Target, a response regulator receiver protein from Ktedonobacter: MPKRVLVVEDEADIQTAVRTLLENSDYEVTSAENGLVALELLEQGLQPDILLLDLMTPSMSGYSLLYELHRRGISNTFSTIVMSGDVLTKQQIDLFGIKGFISKPFDIDELQAMIASV

Starting antibody Fv, heavy chain (HC) and light chain (LC), each numbered sequentially from its first residue: VH: EVQLVESGGGLVQPGGSLRLSCAASGFTFSKYAMTWVRQAPGKGLEWVSVIRSSGRTYYADSVKGRFTISRHNSKNTLFLQMNSLRAEDTAVYYCARFPFFMGPDVWGQGTTVTVSS VL: DIQMTQSPSSLSASVGDRVTITCRASQSIDVFLNWYQQKPGKAPKLLIFAIDLAATGAPSRFSGSGSGTDFTLTISSLQPEDFATYYCQQYDSSSIQTFGQGTKLEIK

Backbone model:
């Protein structure tokens, strides 16, 4: 079965580029424009293997999503990869079960390699 | 171990200038936002300025136009240039690193600025 | 600007007491609400971040709660080392910050 990726990104151009890249690499992609939509999808039974979460957007809901996953004790149910302009502390990585981190602006090859490694 | 050490405080006359430094170690300095927070004698904490990892800066209204935050990433050093100092700028000045989701998580010991005639 | 109002400004309590300190924001805020402890002559220390998440090294007797405009720091059983001043703090997406005025916790 192809790995399932939930991509959380509010910028439509970035969302489309990432989805196209991953679908061309045989991933099954579900798109969410923010963390609230992502949370609704998870509550409705979506079971991704990978959460790819963009925190560089002005949307605060990406951080709210990480907080909510932790509070519900489900941070370990999939591999979370974060895209951010800032680094996360070791405490944040451990707390949210983050498996990978990609600096923005990102390299397409770096993204593919990171997704494949988890 | 993450460490921050402020320096450059001292006694200065109103209208004068000082430059504060904050030496950082134990983390990848260029990847973190950094902030200055001050505390006047017997008073609470007051935010002064922040510089993001992108280089974008923000200032409290009370210091805007007089203070300039900057960083030298290859030397792991944060700066606060303070011009046109006033008596109300008298405070202990702390630097802190600012991972966005946690906010100011590690603080220096502070350096004291006294502005008086 | 968002204003943060702490209550009470000071309180006296005994070792073993349960203590509650509140913080009210002038408008609804997101999850970026922190609590700091500061002892005389020392830098502030982060205890709680993101409303209710414990910072590294924070004793388990400290807990946070709240949402929207109303937030609470609770100390379940006071210890001698907990007598200090406590600040709430919020920040926004631009990293612009506002601190509460502080709550001084004194030994009765």

Every structure and every binding outcome described here is computed; none is measured in the laboratory.

## Trial 1: CDR-H1 and CDR-L2

What happens when HC Y32T in CDR-H1 is combined with LC L53R + A54L in CDR-L2? One mutation trades an aromatic ring for a small polar side chain, one puts a positive charge where there was a nonpolar side chain, and one enlarges an alanine.

Result: the mutant is a poorer predicted binder, and the starting design remains the running best. There, HC Y32 rests against the target's V87, LC L53 against its Y67 and L95, and the backbone of LC A54 hydrogen bonds to its Q91. The mutant's predicted structure is too uncertain to show what replaces these contacts. A charged arginine probably suits the nonpolar surroundings of L53 less well, but the three mutations are not separated.

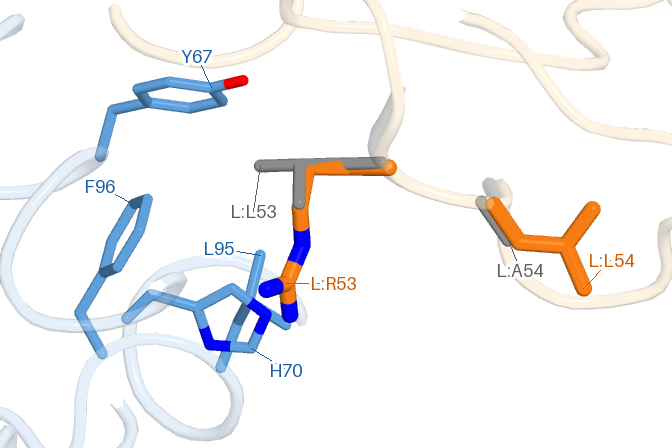
Close-up of LC L53R and A54L laid onto the earlier design's pose, with old side chains gray, new ones orange, and target residues Y67, H70, L95 and F96 blue. These views use one predicted model apiece and draw its polar contacts as dashes; some don't hold up in repeat predictions, and the text doesn't count them.

## Trial 2: HC F100I

In CDR-H3, does position 100 prefer a flat aromatic ring or a smaller, branched nonpolar side chain?

Result: HC F100I is a better predicted binder and becomes the running best. F100 sits against the target's M60 and Y63; I100 keeps Y63, gives up M60 and reaches D86. Elsewhere, LC D30 loses its contact with M60. The gain may reflect a smaller side chain that stays nonpolar beside Y63, although the contact list alone, with losses as well as a gain, does not prove it.

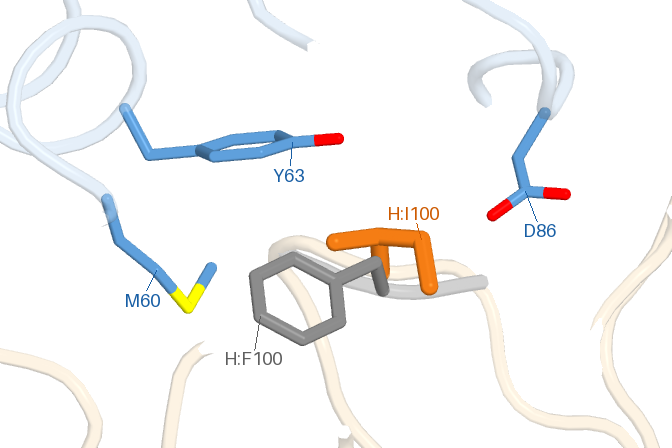
Close-up of HC F100I with target residues M60, Y63 and D86.

## Trial 3: CDR-H3 and CDR-L2

Can more polar side chains help? This mutant carries HC P99Q + P104D in CDR-H3 and LC A55Q in CDR-L2.

Result: the mutant is about an equal predicted binder, so the running best stays in place. P99 touches the target's T89, whereas the side chain of Q99 hydrogen bonds to the backbone of V87 and to Q92. Position 104 has no lasting target contact before or after, and LC position 55 only grazes Q91 in both. I100 regains M60 but loses D86, and HC S53 loses its hydrogen bond to D86. New polar contacts may be offset by those losses.

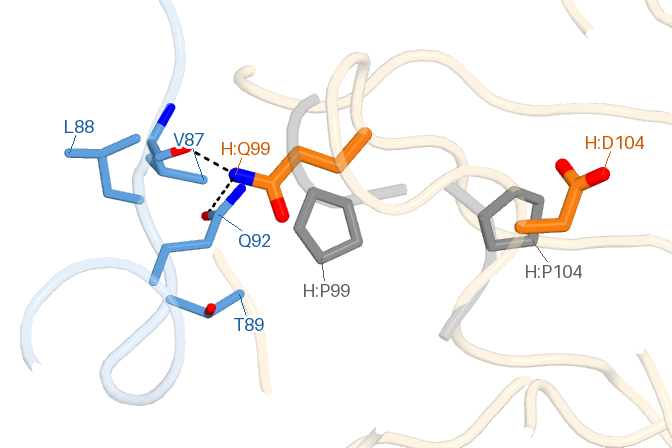
Close-up of HC P99Q and P104D with target residues V87, L88, T89 and Q92.

## Trial 4: HC F101L

One step along CDR-H3, can leucine stand in for phenylalanine at position 101?

Result: on its own, HC F101L is a far poorer predicted binder, and the running best is unchanged. F101 lies against the target's Y63. The mutant's modelled pose is not reliable enough to read the contacts of L101. Losing an aromatic ring beside an aromatic target residue is a plausible cause, at least with these neighbors in the loop.

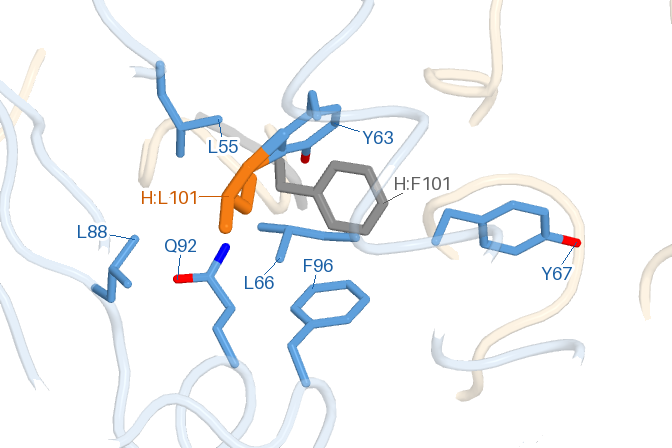
Close-up of HC F101L with target residues L55, Y63, L66, Y67, L88, Q92 and F96.

## Trial 5: CDR-H2, CDR-H3 and light-chain framework

What do three changes of size and charge do together: HC S53R in CDR-H2, HC R97W in CDR-H3 and LC F49L in the framework?

Result: this mutant is a far poorer predicted binder, and the running best holds. S53 hydrogen bonds to the target's D86, R97 only brushes T89, and LC F49 covers part of Q91 and L95. None of the replacements can be placed with confidence. Arginine has a charge opposite to that of D86, yet it is also much larger than serine, which may matter in this spot. The blame cannot be divided among the three.

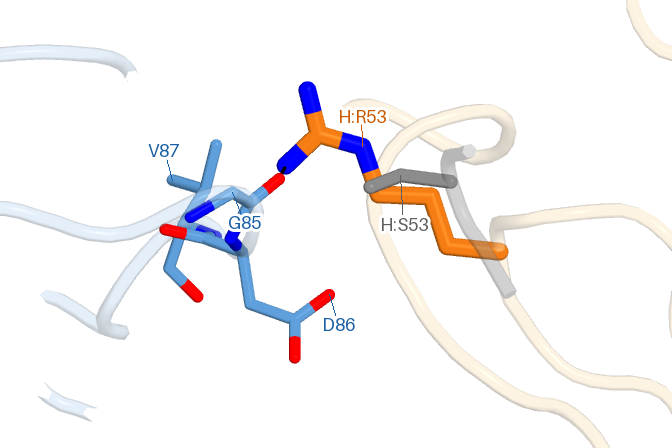
Close-up of HC S53R with target residues G85, D86 and V87.

## Trial 6: LC L53P

In CDR-L2, is it enough for position 53 to be nonpolar, or does the particular side chain matter?

Result: LC L53P is a poorer predicted binder and is not carried forward. L53 touches the target's Y67, L95 and F96, a largely nonpolar group. Proline is nonpolar too, but it is smaller and more rigid, so it may cover this group less well. The mutant's uncertain structure leaves that as an inference.

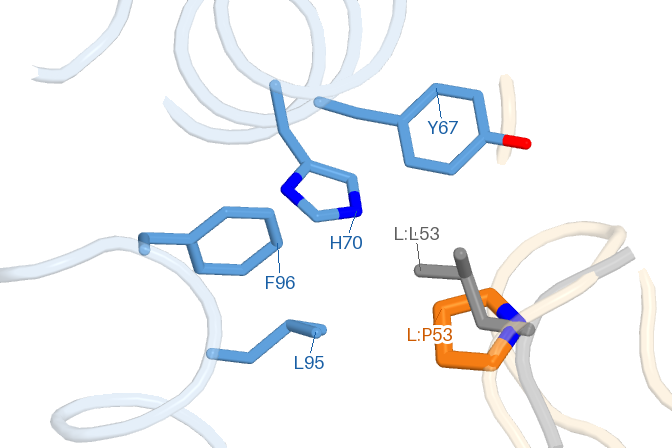
Close-up of LC L53P with target residues Y67, H70, L95 and F96.

## Trial 7: four CDR positions

What if both chains change at once, with HC R52L in CDR-H2, HC I100Y in CDR-H3, LC F32G in CDR-L1 and LC D52E in CDR-L2?

Result: the mutant is a far poorer predicted binder, and the running best remains. R52 forms a salt bridge with the target's D86; I100 meets Y63 and D86; F32 rests against M60 and Y63; LC D52 hydrogen bonds to Y67 and also lies against it. No dependable pose shows what survives. Leucine cannot form that salt bridge and glycine has no side chain to replace the ring, but no single mutation is isolated.

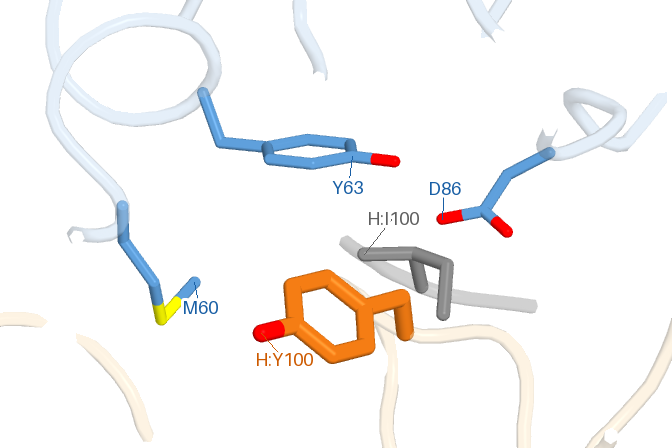
Close-up of HC I100Y with target residues M60, Y63 and D86.

## Trial 8: HC P99Q

Trial 3 includes glutamine at position 99 of CDR-H3. How does that mutation fare alone?

Result: HC P99Q is a poorer predicted binder by itself, so P99 stays in the running best. P99 touches the target's T89. This time Q99 has no trustworthy placement, so the hydrogen bonds modelled in Trial 3 cannot be assumed here. The contacts do not explain the difference between the two trials; it suggests that the effect of glutamine depends on the residues around it.

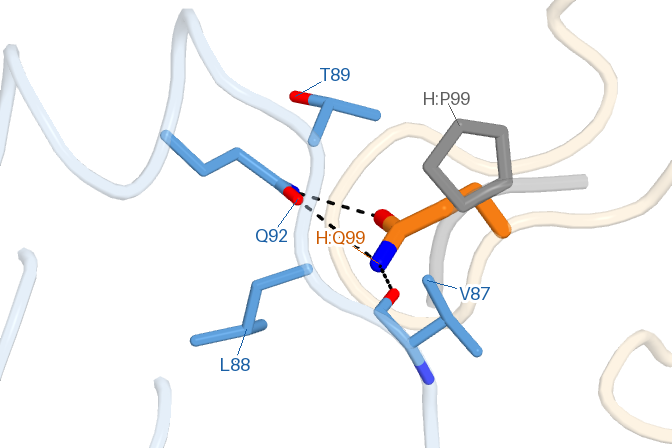
Close-up of HC P99Q with target residues V87, L88, T89 and Q92.

## Trial 9: LC D52P

What does position 52 of CDR-L2 lose if its acidic side chain becomes proline?

Result: LC D52P is a far poorer predicted binder, and the running best keeps its aspartate. D52 both hydrogen bonds to the target's Y67 and rests against it. The mutant's pose is unclear, but proline's side chain is nonpolar and cannot form a hydrogen bond, which probably contributes.

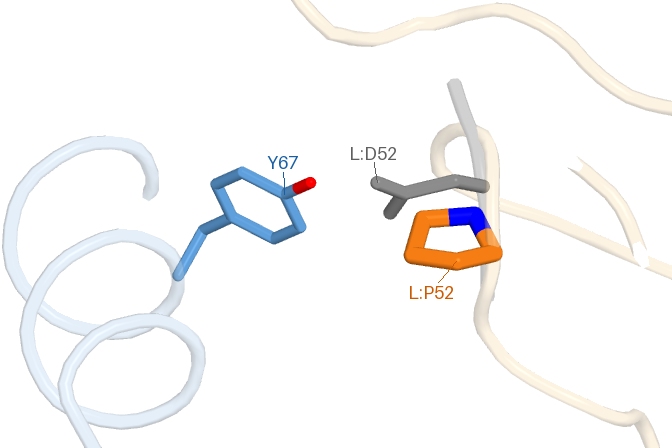
Close-up of LC D52P with target residue Y67.

## Trial 10: four positions in CDR-H3

Can the heavy-chain loop be rebuilt in one step with HC P99T + I100F + F101L + D105I? The second mutation restores the phenylalanine of the starting design.

Result: this mutant is a far poorer predicted binder, and nothing is carried forward. Before the change, P99 touches the target's T89, I100 meets Y63 and D86, F101 lies against Y63, and D105 just reaches T89. The new contacts cannot be read with confidence. Two of the mutations have relevant precedents: F101L is far poorer alone, and phenylalanine at 100 is poorer than isoleucine in Trial 2. The shares of the other two remain unknown.

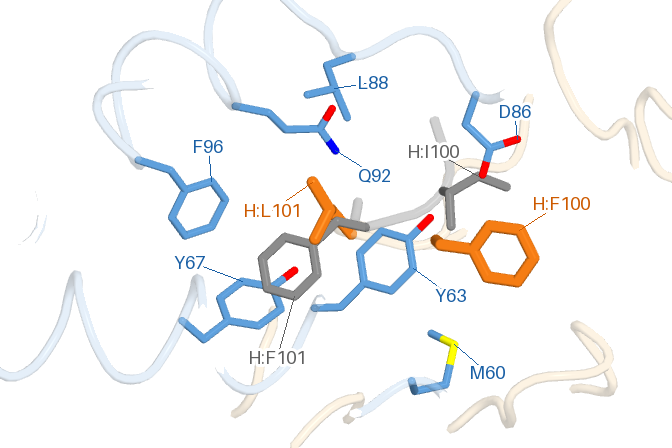
Close-up of HC F101L and I100F with target residues M60, Y63, Y67, D86, L88, Q92 and F96.

## Trial 11: LC D52N

Back at position 52 of CDR-L2, what if the side chain stays polar and similar in size but loses its negative charge?

Result: LC D52N is a poorer predicted binder, and D52 remains in the running best. The aspartate's contacts are the hydrogen bond to the target's Y67 and the packing beside it. Asparagine can still hydrogen bond, so the negative charge itself may matter, though the mutant's structure is too uncertain to test that.

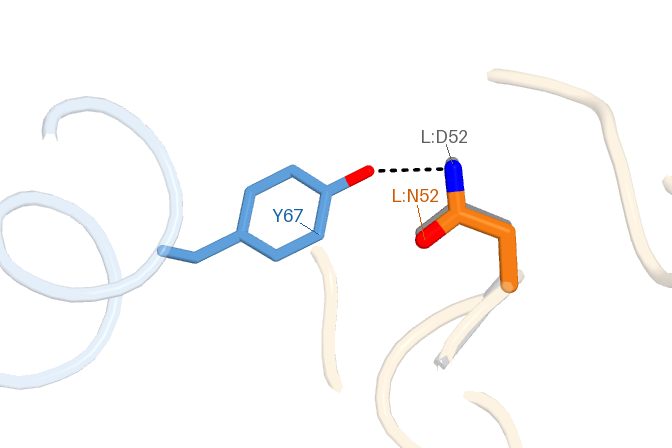
Close-up of LC D52N with target residue Y67.

## Trial 12: three positions in CDR-H3

What happens when two mutations already seen alone, HC P99Q and F101L, are joined by a third, M102Q?

Result: the triple mutant is a better predicted binder and becomes the running best. Q99 replaces a contact with the target's T89 by side-chain hydrogen bonds to Q92 and to the backbone of V87. L101 expands from Y63 alone to Y63, Y67, L88, Q92 and F96, and its backbone hydrogen bonds to Y67. Q102 only grazes Q92, where M102 had fuller contact. I100 regains M60, LC F32 reaches Y67, and the backbone of LC A50 hydrogen bonds to R71. In exchange, HC S53 loses its hydrogen bond to D86, and LC F49 loses Q91 and L95.

Since P99Q and F101L are each poorer alone, the gain seems to belong to the combination.

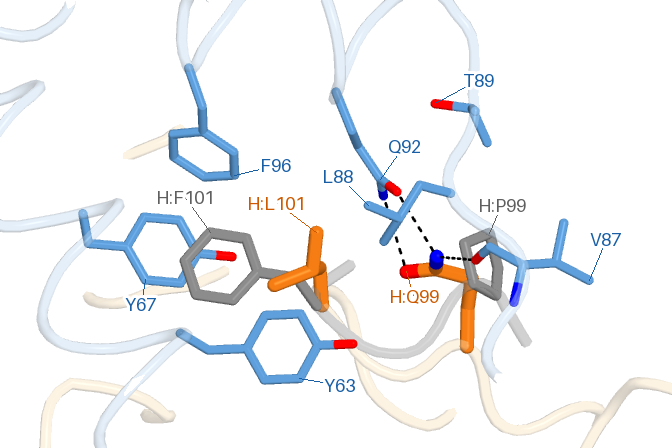
Close-up of HC F101L and P99Q with target residues Y63, Y67, V87, L88, T89, Q92 and F96.

## Trial 13: CDR-H3, CDR-L1 and CDR-L2

How much do small changes matter? Here HC I100L in CDR-H3 joins LC V31T in CDR-L1 and LC I51V in CDR-L2.

Result: the mutant is a far poorer predicted binder, and the running best stays. I100 meets the target's M60, Y63 and D86; LC V31 rests against Y67; LC I51 barely reaches R71. No reliable new contacts are available. Threonine is more polar than valine, which may suit Y67 less well, but the contacts do not explain so large a drop or assign it to one mutation.

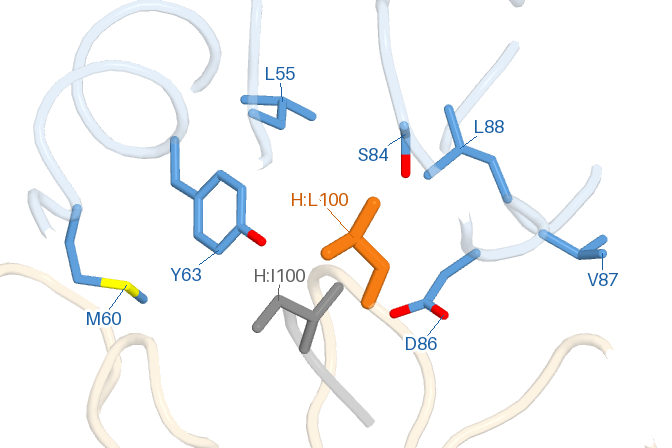
Close-up of HC I100L with target residues L55, M60, Y63, S84, D86, V87 and L88.

## Trial 14: HC S54N

What does a larger polar side chain do at position 54 of CDR-H2?

Result: HC S54N is about level with the running best as a predicted binder, and S54 is kept. Neither serine nor asparagine holds a lasting contact with the target, which fits the lack of change.

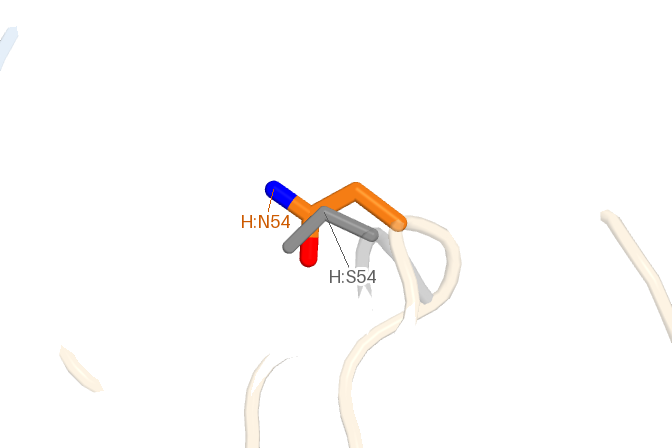
Close-up of HC S54N, with no target residue near enough to be drawn.

## Trial 15: CDR-H3, CDR-L2 and CDR-L3

Can changes at the margins add up? This mutant combines HC D105I in CDR-H3, LC A55Q in CDR-L2, and LC Y91L + S95G in CDR-L3.

Result: the mutant is a far better predicted binder and becomes the running best. The mutated residues themselves do little: I105 grazes the target's T89, Q55 grazes Q91, L91 has less contact with M60 than Y91 had, and G95 has none that lasts. Elsewhere, the backbone of HC K31 hydrogen bonds to the backbone of V87, R52 forms a salt bridge with D86, and the side chain of S53 hydrogen bonds to the backbone of G85. Three contacts disappear: Q99 with the V87 backbone, I100 with D86, and the L101 backbone with Y67.

The added polar contacts may help, but the contacts do not show which mutation brings them about.

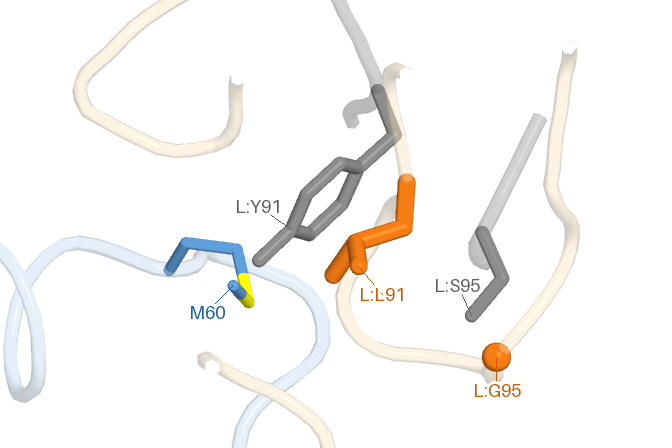
Close-up of LC Y91L and S95G with target residue M60.

## Trial 16: four light-chain positions

What if the light chain's contact surface is revised with LC V31I in CDR-L1, F49L in the framework, and L53Y + T56V in CDR-L2?

Result: the mutant is a far poorer predicted binder, and the running best is retained. V31 lies against the target's Y67, F49 against Q91 and L95, and L53 against Y67 and F96. T56 hydrogen bonds to Q91 through both backbone and side chain. The new pose is not dependable. Valine cannot make the side-chain hydrogen bond, a likely cost, but the four effects are not separated.

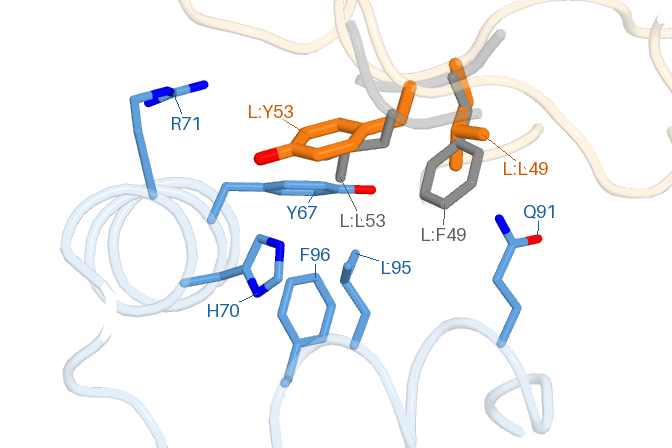
Close-up of LC L53Y and F49L with target residues Y67, H70, R71, Q91, L95 and F96.

## Trial 17: CDR-H1 and CDR-L2

Do larger side chains and an added charge improve the edges? The mutations are HC Y32R + A33Y in CDR-H1 and LC A50F in CDR-L2.

Result: the mutant is a far poorer predicted binder, and the running best stands. Here the new contacts can be read. R32 leaves the target's V87 for a salt bridge with D86, Y33 has no lasting contact, and LC F50 extends from Y67 to Y63 and F96. Q99 gains the V87 backbone and Q92, while I100 gains L55. However, K31 loses both its contacts with V87, and R52 loses its salt bridge with D86. One charge pair may simply replace another; the contacts do not account for the size of the drop.

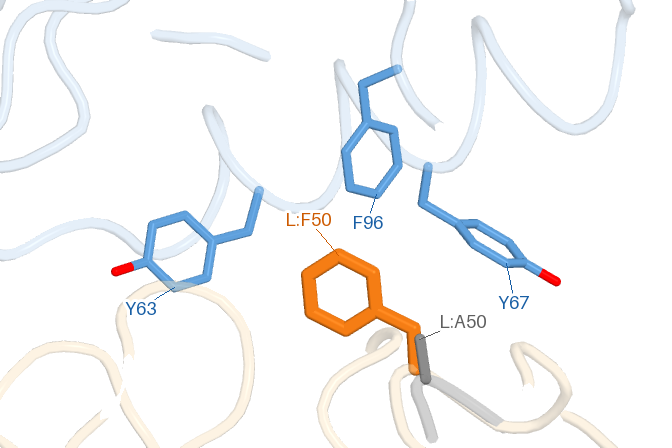
Close-up of LC A50F with target residues Y63, Y67 and F96.

## What the predictions favor

The overall best is the mutant from Trial 15, a far better predicted binder than the starting design. It carries HC P99Q + F100I + F101L + M102Q + D105I and LC A55Q + Y91L + S95G: VH: EVQLVESGGGLVQPGGSLRLSCAASGFTFSKYAMTWVRQAPGKGLEWVSVIRSSGRTYYADSVKGRFTISRHNSKNTLFLQMNSLRAEDTAVYYCARFQILQGPIVWGQGTTVTVSS VL: DIQMTQSPSSLSASVGDRVTITCRASQSIDVFLNWYQQKPGKAPKLLIFAIDLAQTGAPSRFSGSGSGTDFTLTISSLQPEDFATYYCQQLDSSGIQTFGQGTKLEIK

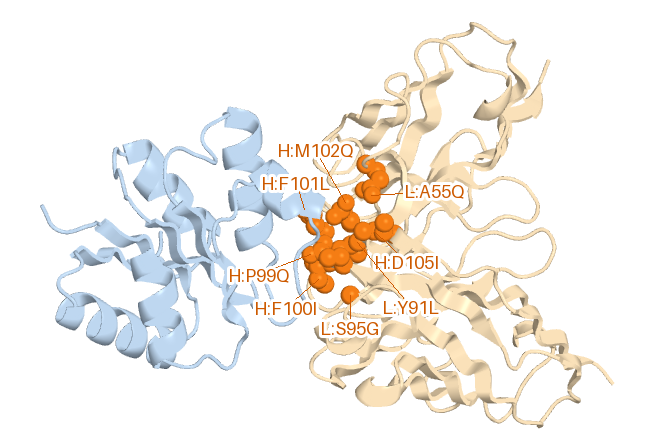
The whole final complex, with the target pale blue, the binder pale orange, and the side chains that differ from the start shown as orange spheres.

At the center, the predictions favor a nonpolar CDR-H3 tip. I100 meets the target's M60 and Y63, and L101 meets Y63, Q92 and F96. Isoleucine at 100 is the clearest gain from a single mutation. Leucine at 101 is favored only alongside Q99 and Q102, which hydrogen bond to the polar stretch around T89, Q91 and Q92. These positions are best changed together, not copied singly.

Around D86, the final model uses polar and positive groups: R52 in a salt bridge and S53 in hydrogen bonds, with K31 and Y32 beside V87. Replacing R52, S53 or Y32 appears only in poorer combinations, so caution is reasonable but the individual costs are unknown.

On the light chain, keep D52 facing Y67: asparagine and proline are each poorer alone. Keep L53 against Y67 and F96: proline is poorer alone, while arginine and tyrosine fail only in company. V31, F32 and F49 supply further nonpolar contact, and A54 and T56 hydrogen bond to Q91; changes there are tested only in groups.

Avoid assuming that a bigger side chain or an extra charge helps. HC position 54, away from the target, tolerates change but offers no predicted gain from asparagine.